A Nanobody Interface on the Dihydrolipoamide Acyltransferase of Pseudonocardia

A glutamine held between a proline and a leucine, in a loop beside a pair of strands, is the most distinctive feature of this binding site. Its side chain and its backbone both offer hydrogen bonds, while its neighbors offer mostly greasy surface. The protein is the dihydrolipoamide acyltransferase component of the branched-chain alpha-keto acid dehydrogenase complex from Pseudonocardia, and the chain studied here may be only one domain of it.

Target sequence: MSTDIVMPQLGLTMETGILTGWLVQEGATVAQDDPVAEISTDKVEHELVAPADGVITILRPADDEAELPVGTVLARLN

The glutamine is target Gln9, between Pro8 and Leu10. Around it lie the strand residues Thr3 to Val6 and His46 to Val49, and loops carrying two acidic residues, Asp33 and Asp53. The site therefore mixes hydrophobic patches, exposed backbone and negative charge.

The binder is a nanobody, a single antibody domain that meets its target mainly through three loops, CDR1, CDR2 and CDR3.

Starting nanobody: QVQLQESGGGLVQPGGSLRLSCAASGRTFSTLAMGWFRQAPGKGREFVASIDGNGDSTDYTDSVKGRFTISRDNAKNTMYLQMNNLKPEDTATYYCARGNYPIPSVLESNYYHWGQGTQVTVSS

Residues are numbered sequentially along each chain, not by an antibody scheme. Every structure and every verdict on binding below is computed; none is an experimental measurement. Each mutant is compared with the parent sequence, the best design up to that point.

The first mutant combines three CDR3 changes, N100L, S105I and N110K. It is predicted to bind much worse, so the parent sequence stands. In the parent, Asn100 hydrogen-bonds through both backbone and side chain to the backbone of target Val49, Ser105 hydrogen-bonds to target Gln9, and Asn110 reaches the backbone of Gln9. The mutant has no reliably modelled pose. A likely factor is that leucine and isoleucine cannot replace the side-chain hydrogen bonds of Asn100 and Ser105.

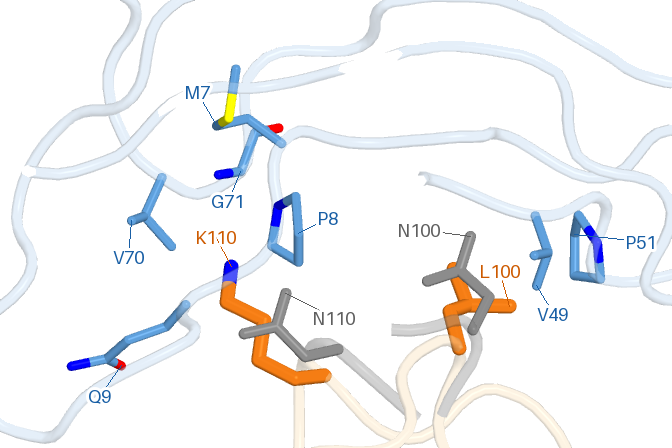
Close-up of N100L and N110K near target Pro8, Gln9 and Val49, with the old side chains in gray, the new ones in orange and the target's residues in blue. In every panel, a dashed line is a polar contact in that particular model; the text counts only contacts that most of the models share.

Next come L32N in CDR1 with N100D and V106R in CDR3. This mutant too is expected to be a much weaker binder and is set aside. Leu32 rests against target Val49, the same residue that Asn100 holds by hydrogen bonds, while the backbone of Val106 bonds to target Gln9. The new contacts cannot be read with confidence. Putting polar asparagine in place of leucine beside a valine probably does not help, but the three changes cannot be separated.

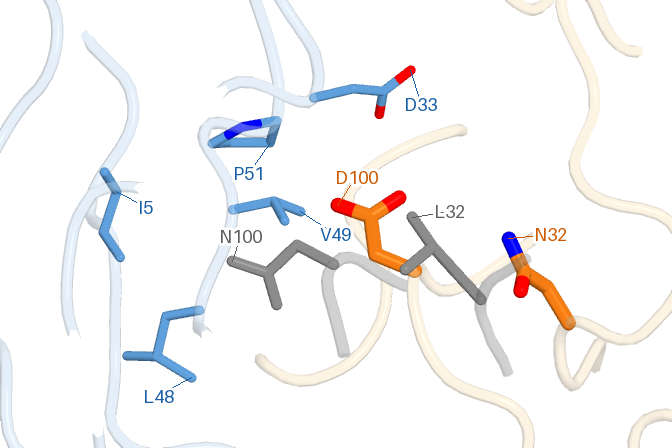
Close-up of L32N and N100D, with target Asp33, Leu48 and Val49 among the residues drawn.

The mutant carrying I103L, S105T and Y112S, all in CDR3, is predicted to bind far worse than the parent sequence, which is kept. Tyr112 lies against target Thr3 and Pro51, and its side chain hydrogen-bonds to the backbone of Asp4. Serine also has a hydroxyl, but it is much smaller and has no ring, so it probably cannot fill the same role. The other two changes are mild, though no trustworthy pose shows what they do.

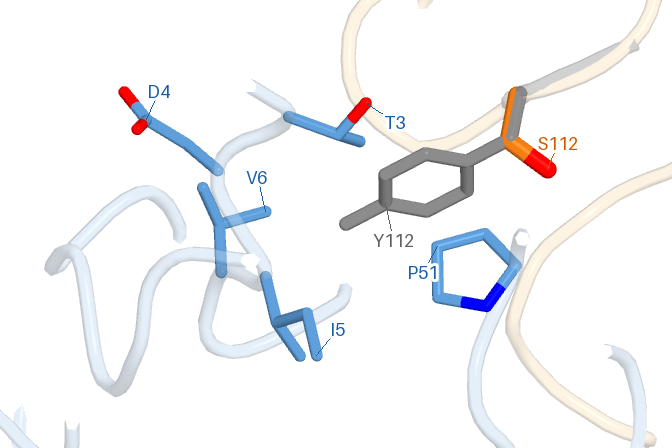
Close-up of Y112S, laid onto the parent's pose, beside target Thr3, Asp4 and Pro51.

D59A in CDR2 and L107R in CDR3 are paired next, and the pair is expected to reduce affinity, so neither is adopted. In the parent, Asp59 touches target Leu12 and Leu107 covers part of target Gln9. Alanine is shorter than aspartate, and arginine brings length and positive charge where leucine was greasy. Without a dependable model of the mutant, the contacts do not show which change matters.

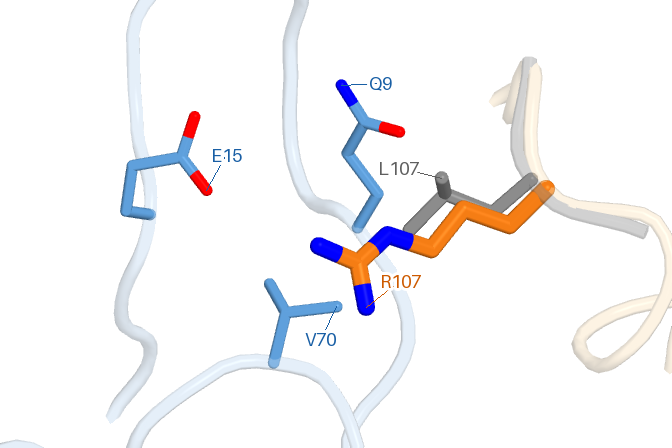
Close-up of L107R with target Gln9, Glu15 and Val70.

Another mutant joins D59N, N100D and Y101W. A large loss of binding is predicted, and the parent sequence remains in place. Tyr101 spreads over a wide patch of the target that includes Pro8, Leu10, His46 and Leu48. Tryptophan is aromatic too, but bulkier, and it may not fit that patch. N100D, by contrast, keeps the size of asparagine while adding a negative charge next to Val49. The modelled pose is too uncertain to choose between these possibilities.

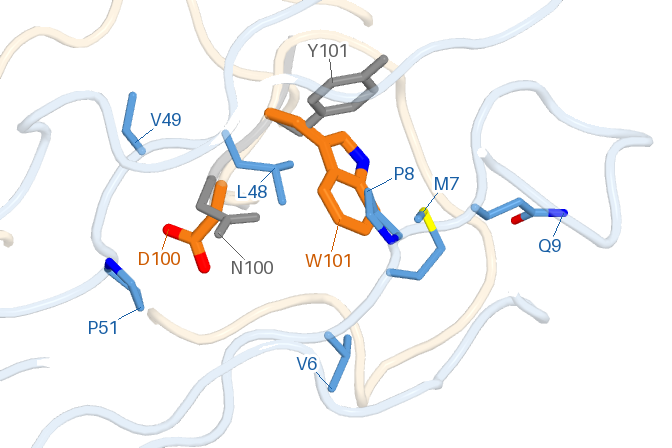
Close-up of N100D and Y101W, laid onto the parent's pose, among target residues including Pro8, Leu48 and Val49.

F29N in CDR1 is now combined with Y101H and N110D in CDR3. This mutant is predicted to bind much better and becomes the parent sequence, carrying all three changes forward. The contacts do not readily explain the gain. His101 still meets target Pro8, Leu10 and Leu48 but gives up Ile39, His46 and Glu47. Asp110 keeps the contact with Pro8 and the hydrogen bond to the backbone of Gln9, residue 29 only grazes Asp33 before and after, and the hydrogen bonds from Ser105 and Val106 to Gln9 disappear.

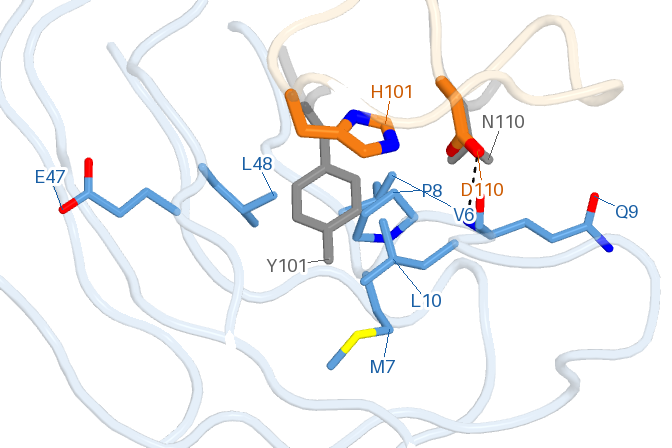
Close-up of Y101H and N110D with target Pro8, Gln9, Leu10 and Leu48.

From this new parent, I103L and L107H are tried together. The double mutant is predicted to bind worse, and its changes are dropped. Leu103 keeps the contacts that Ile103 makes with target Leu10 and His46, as might be expected of two greasy side chains of equal size. His107 has only a marginal contact with Gln9, where Leu107 rested firmly. That is the visible difference, but it is too small to account for the result with any certainty.

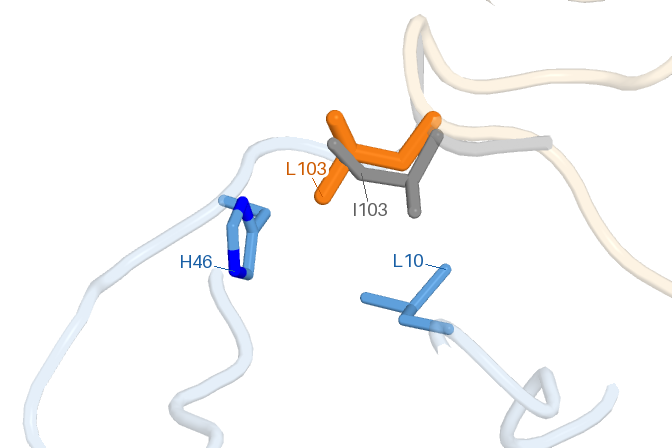
Close-up of I103L against target Leu10 and His46.

P104K, S109D and Y112W make up the next CDR3 mutant. It is expected to be a far weaker binder, leaving the parent sequence unchanged. Pro104 and Ser109 have only slight contacts, with target Gln9 and Val6. Tyr112 does more: it lies against Thr3 and Pro51, and its side chain now hydrogen-bonds to the backbone of both Asp4 and Val6. Tryptophan keeps an aromatic ring but lacks tyrosine's hydroxyl, which may be part of the problem, though the mutant's own pose is unclear.

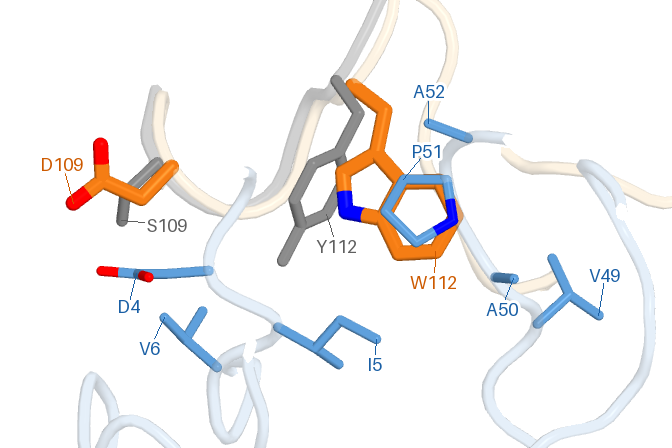
Close-up of S109D and Y112W, laid onto the parent's pose, near target Asp4, Val6 and Pro51.

One change in CDR2, D59G, joins two in CDR3, L107F and H113F. Together they are predicted to weaken binding greatly, and none is retained. Here the model is readable. Phe107 still covers target Gln9, and Phe113 still lies against Gln32 and Pro51. What goes missing is Asp59's contact with Leu12 and the hydrogen bond from His113 to the backbone of Pro51. Phenylalanine has no polar group to make that bond, a plausible contributor to the loss.

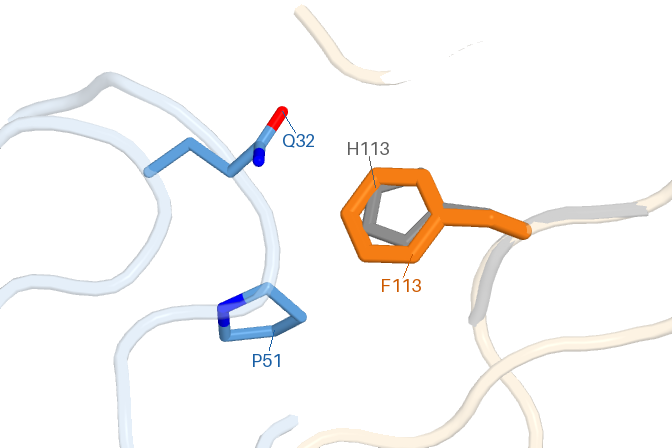
Close-up of H113F with target Gln32 and Pro51.

G99T and V106R, both in CDR3, form the following mutant. It is predicted to bind better, and both changes enter the parent sequence. Residue 99 has no lasting contact with the target as glycine or as threonine. At position 106, valine only brushes Gln9 and Leu12, whereas arginine settles against Leu12. The longer side chain probably gives more contact there, although the pair was not separated and G99T could also contribute.

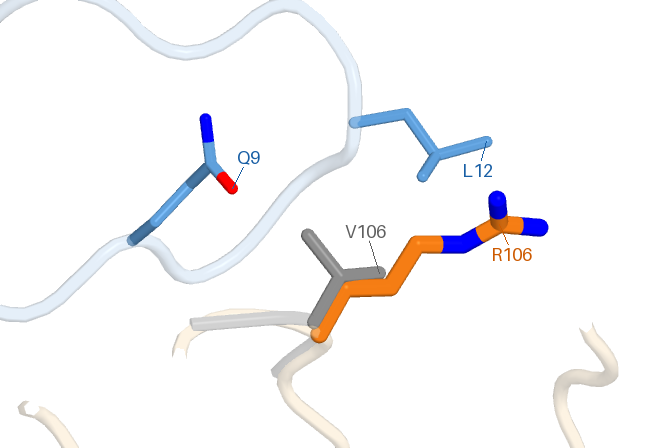
Close-up of V106R with target Gln9 and Leu12.

In the next mutant, N29T in CDR1 accompanies N100D and Y112D in CDR3. Affinity is expected to fall sharply, so the parent sequence holds. Asn29 has only a light contact with target Asp33. Asn100 and Tyr112 carry much more, with hydrogen bonds to the backbone of Val49 and of Asp4 and Val6. Aspartate at 112 removes the ring and adds a negative charge close to target Asp4, which is probably unfavorable. No sound pose is available to test this.

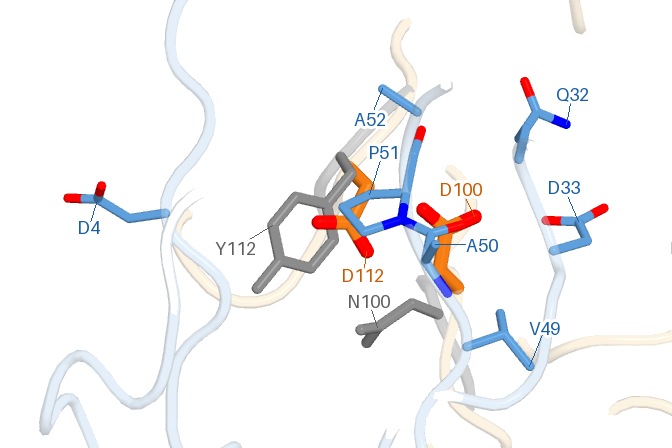
Close-up of N100D and Y112D, laid onto the parent's pose, with target Asp4, Val49 and Pro51 among the residues drawn.

P102F, I103A and L107S alter three more CDR3 positions. The mutant is predicted to bind better than its parent, and all three changes are carried forward. Yet direct contact shrinks: Phe102 loses a slight touch on target Glu47, Ala103 only skims Leu10 and His46, and Ser107 only skims Gln9. In exchange, the unchanged Ser105 gains a side-chain hydrogen bond to the backbone of Gln9. That bond may help, but the contacts do not fully explain the improvement.

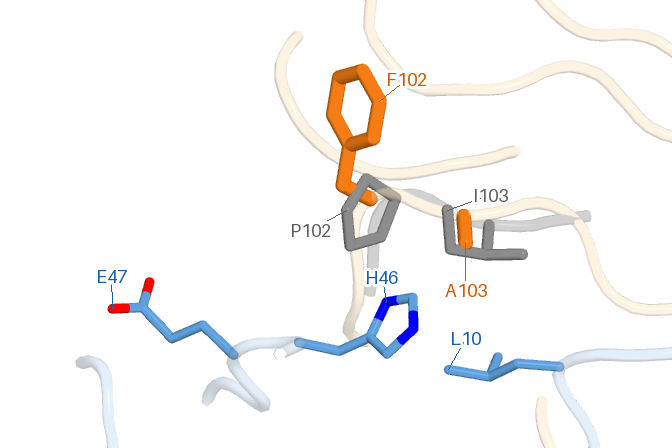
Close-up of P102F and I103A with target Leu10, His46 and Glu47.

R27Y in CDR1, D59R in CDR2 and S109T in CDR3 are then combined. The result is expected to be a weaker binder, and the parent sequence is kept. Arg59 gains a hydrogen bond to the backbone of target Leu10, and Thr109 touches Val6 as lightly as serine did. Arg27, however, forms a salt bridge with Asp53 and a backbone hydrogen bond to Gln32. Tyr27 has neither and merely grazes Gln32 and Asp33. Losing the positive charge is the likeliest cost.

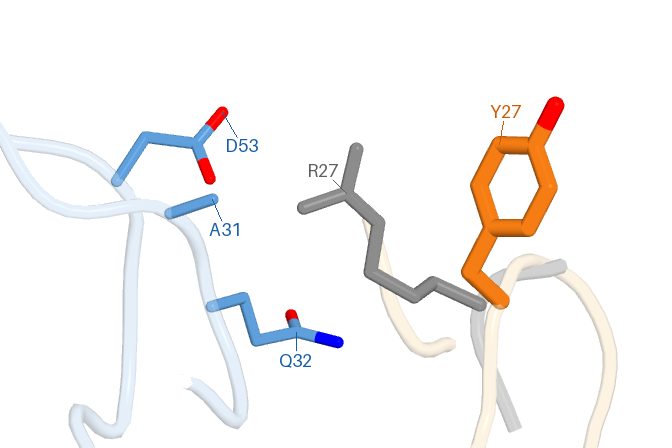
Close-up of R27Y with target Ala31, Gln32 and Asp53.

N29K is tested alongside Y112L and H113L. Binding is predicted to be much worse, and the changes are rejected. Lysine at 29 would place a positive charge near target Asp33, which sounds favorable in isolation. Leucine at 112 and 113, however, cannot supply the side-chain hydrogen bonds that tyrosine makes to the backbone of Asp4 and Val6, or that histidine makes to the backbone of Pro51. That probably outweighs any benefit, though the model does not settle on a clear arrangement.

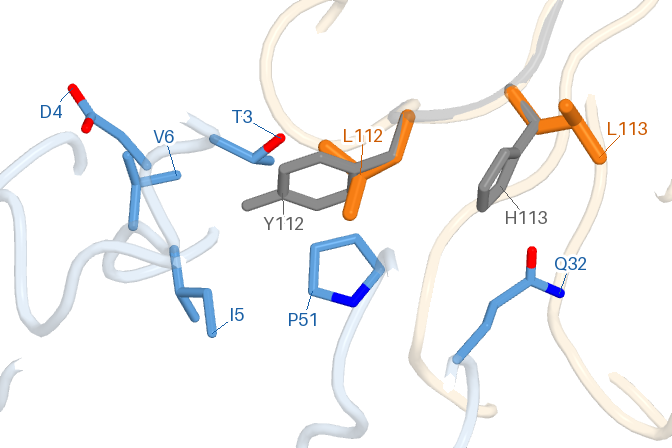
Close-up of Y112L and H113L, laid onto the parent's pose, near target Asp4, Val6, Gln32 and Pro51.

R106W and D110M change two CDR3 positions that face the Gln9 loop. The mutant is predicted to bind worse, despite some added contact. Trp106 hydrogen-bonds to target Gln9 and covers Gln9, Gly11 and Leu12, and Ala103 sits more firmly on Leu10. Met110 stays against Pro8 but loses the hydrogen bond to the backbone of Gln9, which its side chain cannot make, and Arg27 no longer rests against Gln32. The lost polar contact may matter more than the added surface. The parent sequence is unchanged.

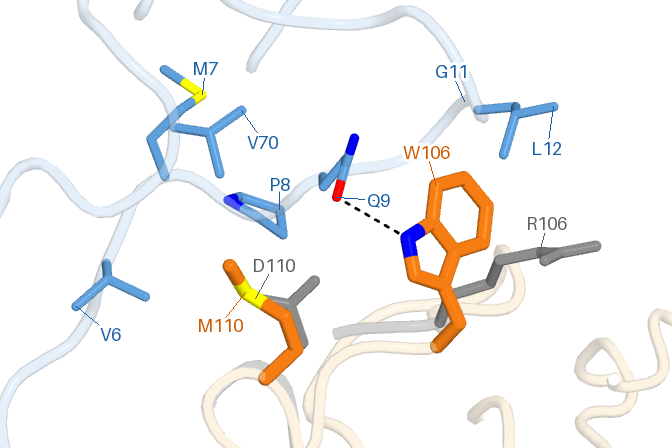
Close-up of R106W and D110M with target Pro8, Gln9, Gly11 and Leu12.

R27Y returns, this time with R106W. The double mutant is expected to have much lower affinity than the parent sequence, which continues. Both changes remove a positive charge. At position 27 that charge pairs with target Asp53, and an uncharged tyrosine cannot replace the salt bridge. At position 106 the arginine lies along Leu12. The mutant's contacts cannot be modelled with assurance, so the share due to each change is unknown.

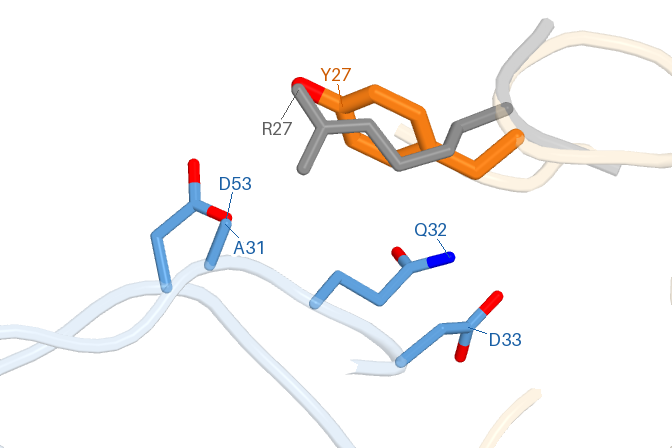
Close-up of R27Y, laid onto the parent's pose, with target Gln32, Asp33 and Asp53.

R98L and D110E are the next CDR3 pair. A much weaker binder is predicted, and neither change is taken up. Arg98 makes a salt bridge with target Asp33, which leucine, having no charge, cannot form. Glutamate keeps the negative charge of Asp110 but is longer, so it may not sit as well between Pro8 and the backbone of Gln9. The loss of the salt bridge is the simpler explanation, though the pose is unresolved.

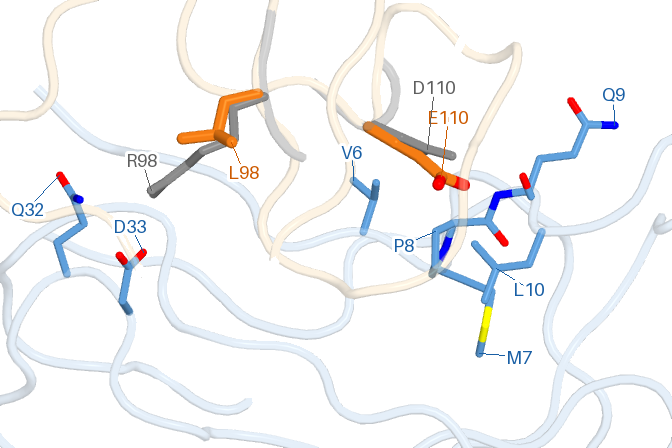
Close-up of R98L and D110E, laid onto the parent's pose, with target Pro8, Gln9 and Asp33.

R27P, S105R and Y112M touch three contact positions at once. The mutant is predicted to bind far worse, and the parent sequence persists. Proline cannot form Arg27's salt bridge with target Asp53, and methionine has neither the ring nor the hydroxyl of Tyr112. Arginine is also much larger than Ser105, whose side chain hydrogen-bonds to the backbone of Gln9. Any of these could be costly, and no reliable pose ranks them.

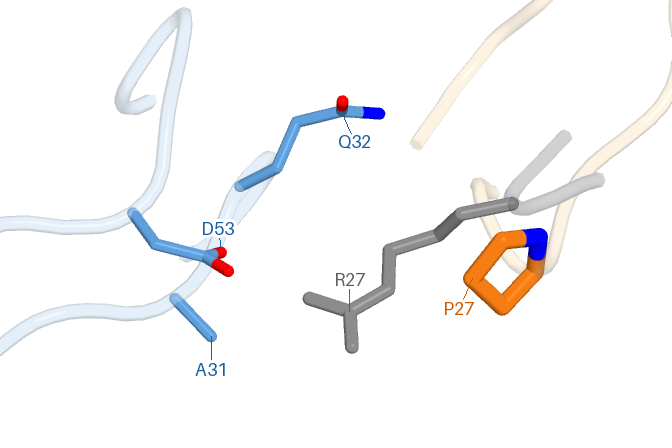
Close-up of R27P, laid onto the parent's pose, with target Ala31, Gln32 and Asp53.

N100L and Y112P are paired in one more CDR3 mutant. It is expected to bind much less well than the parent sequence. Neither leucine nor proline can provide the side-chain hydrogen bonds that Asn100 makes to the backbone of target Val49 and Tyr112 makes to the backbone of Asp4 and Val6. This is the probable reason for the drop, although the mutant's pose is too poorly defined to confirm it.

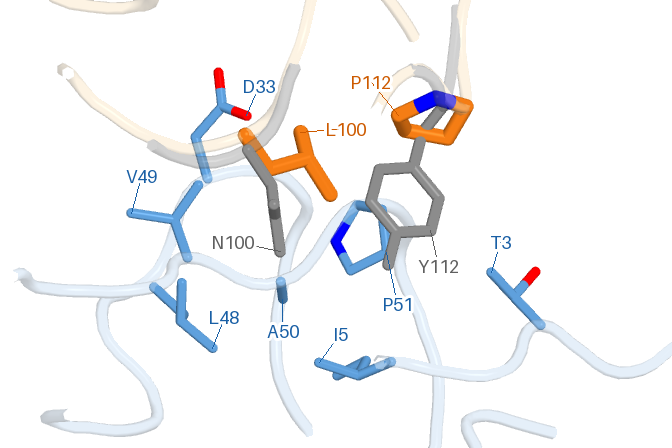
Close-up of N100L and Y112P, laid onto the parent's pose, with target Thr3, Val49 and Pro51 among the residues drawn.

The best design overall is therefore the mutant that introduced P102F, I103A and L107S, on top of F29N, Y101H, N110D, G99T and V106R. It is predicted to bind much better than the starting nanobody, and its modelled interface is well defined.

Best design: QVQLQESGGGLVQPGGSLRLSCAASGRTNSTLAMGWFRQAPGKGREFVASIDGNGDSTDYTDSVKGRFTISRDNAKNTMYLQMNNLKPEDTATYYCARTNHFAPSRSESDYYHWGQGTQVTVSS

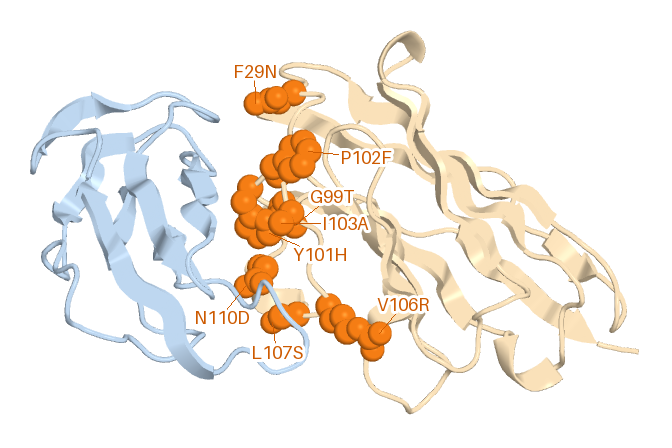
The whole complex, with the target in pale blue, the binder in pale orange and the side chains that differ from the start shown as orange spheres.

What this target wants, so far as the predictions go, is a polar and charged frame around a few modest hydrophobic contacts. Position 112 favors tyrosine, whose ring meets Thr3 and Pro51 while its hydroxyl side chain reaches the backbone of Asp4 and Val6; serine, tryptophan, aspartate, leucine, methionine and proline all appear in much weaker mutants. Position 100 favors asparagine beside Val49, and both aspartate and leucine fare badly. Position 113 favors histidine over phenylalanine or leucine. Arginine suits positions 27 and 98, where it faces Asp53 and Asp33, and uncharged replacements are best avoided.

Around Gln9, the predictions favor a small serine at 105 and a short aspartate at 110, with arginine at 106 lying against Leu12. At 101, histidine belongs to an improved mutant and tryptophan to a weaker one. At 103 and 107, small alanine and serine arrive with a gain although they touch the target less, so more contact is not always better. All of these changes were made in combination, so the lessons about single positions remain inferences, strongest where several different replacements point the same way.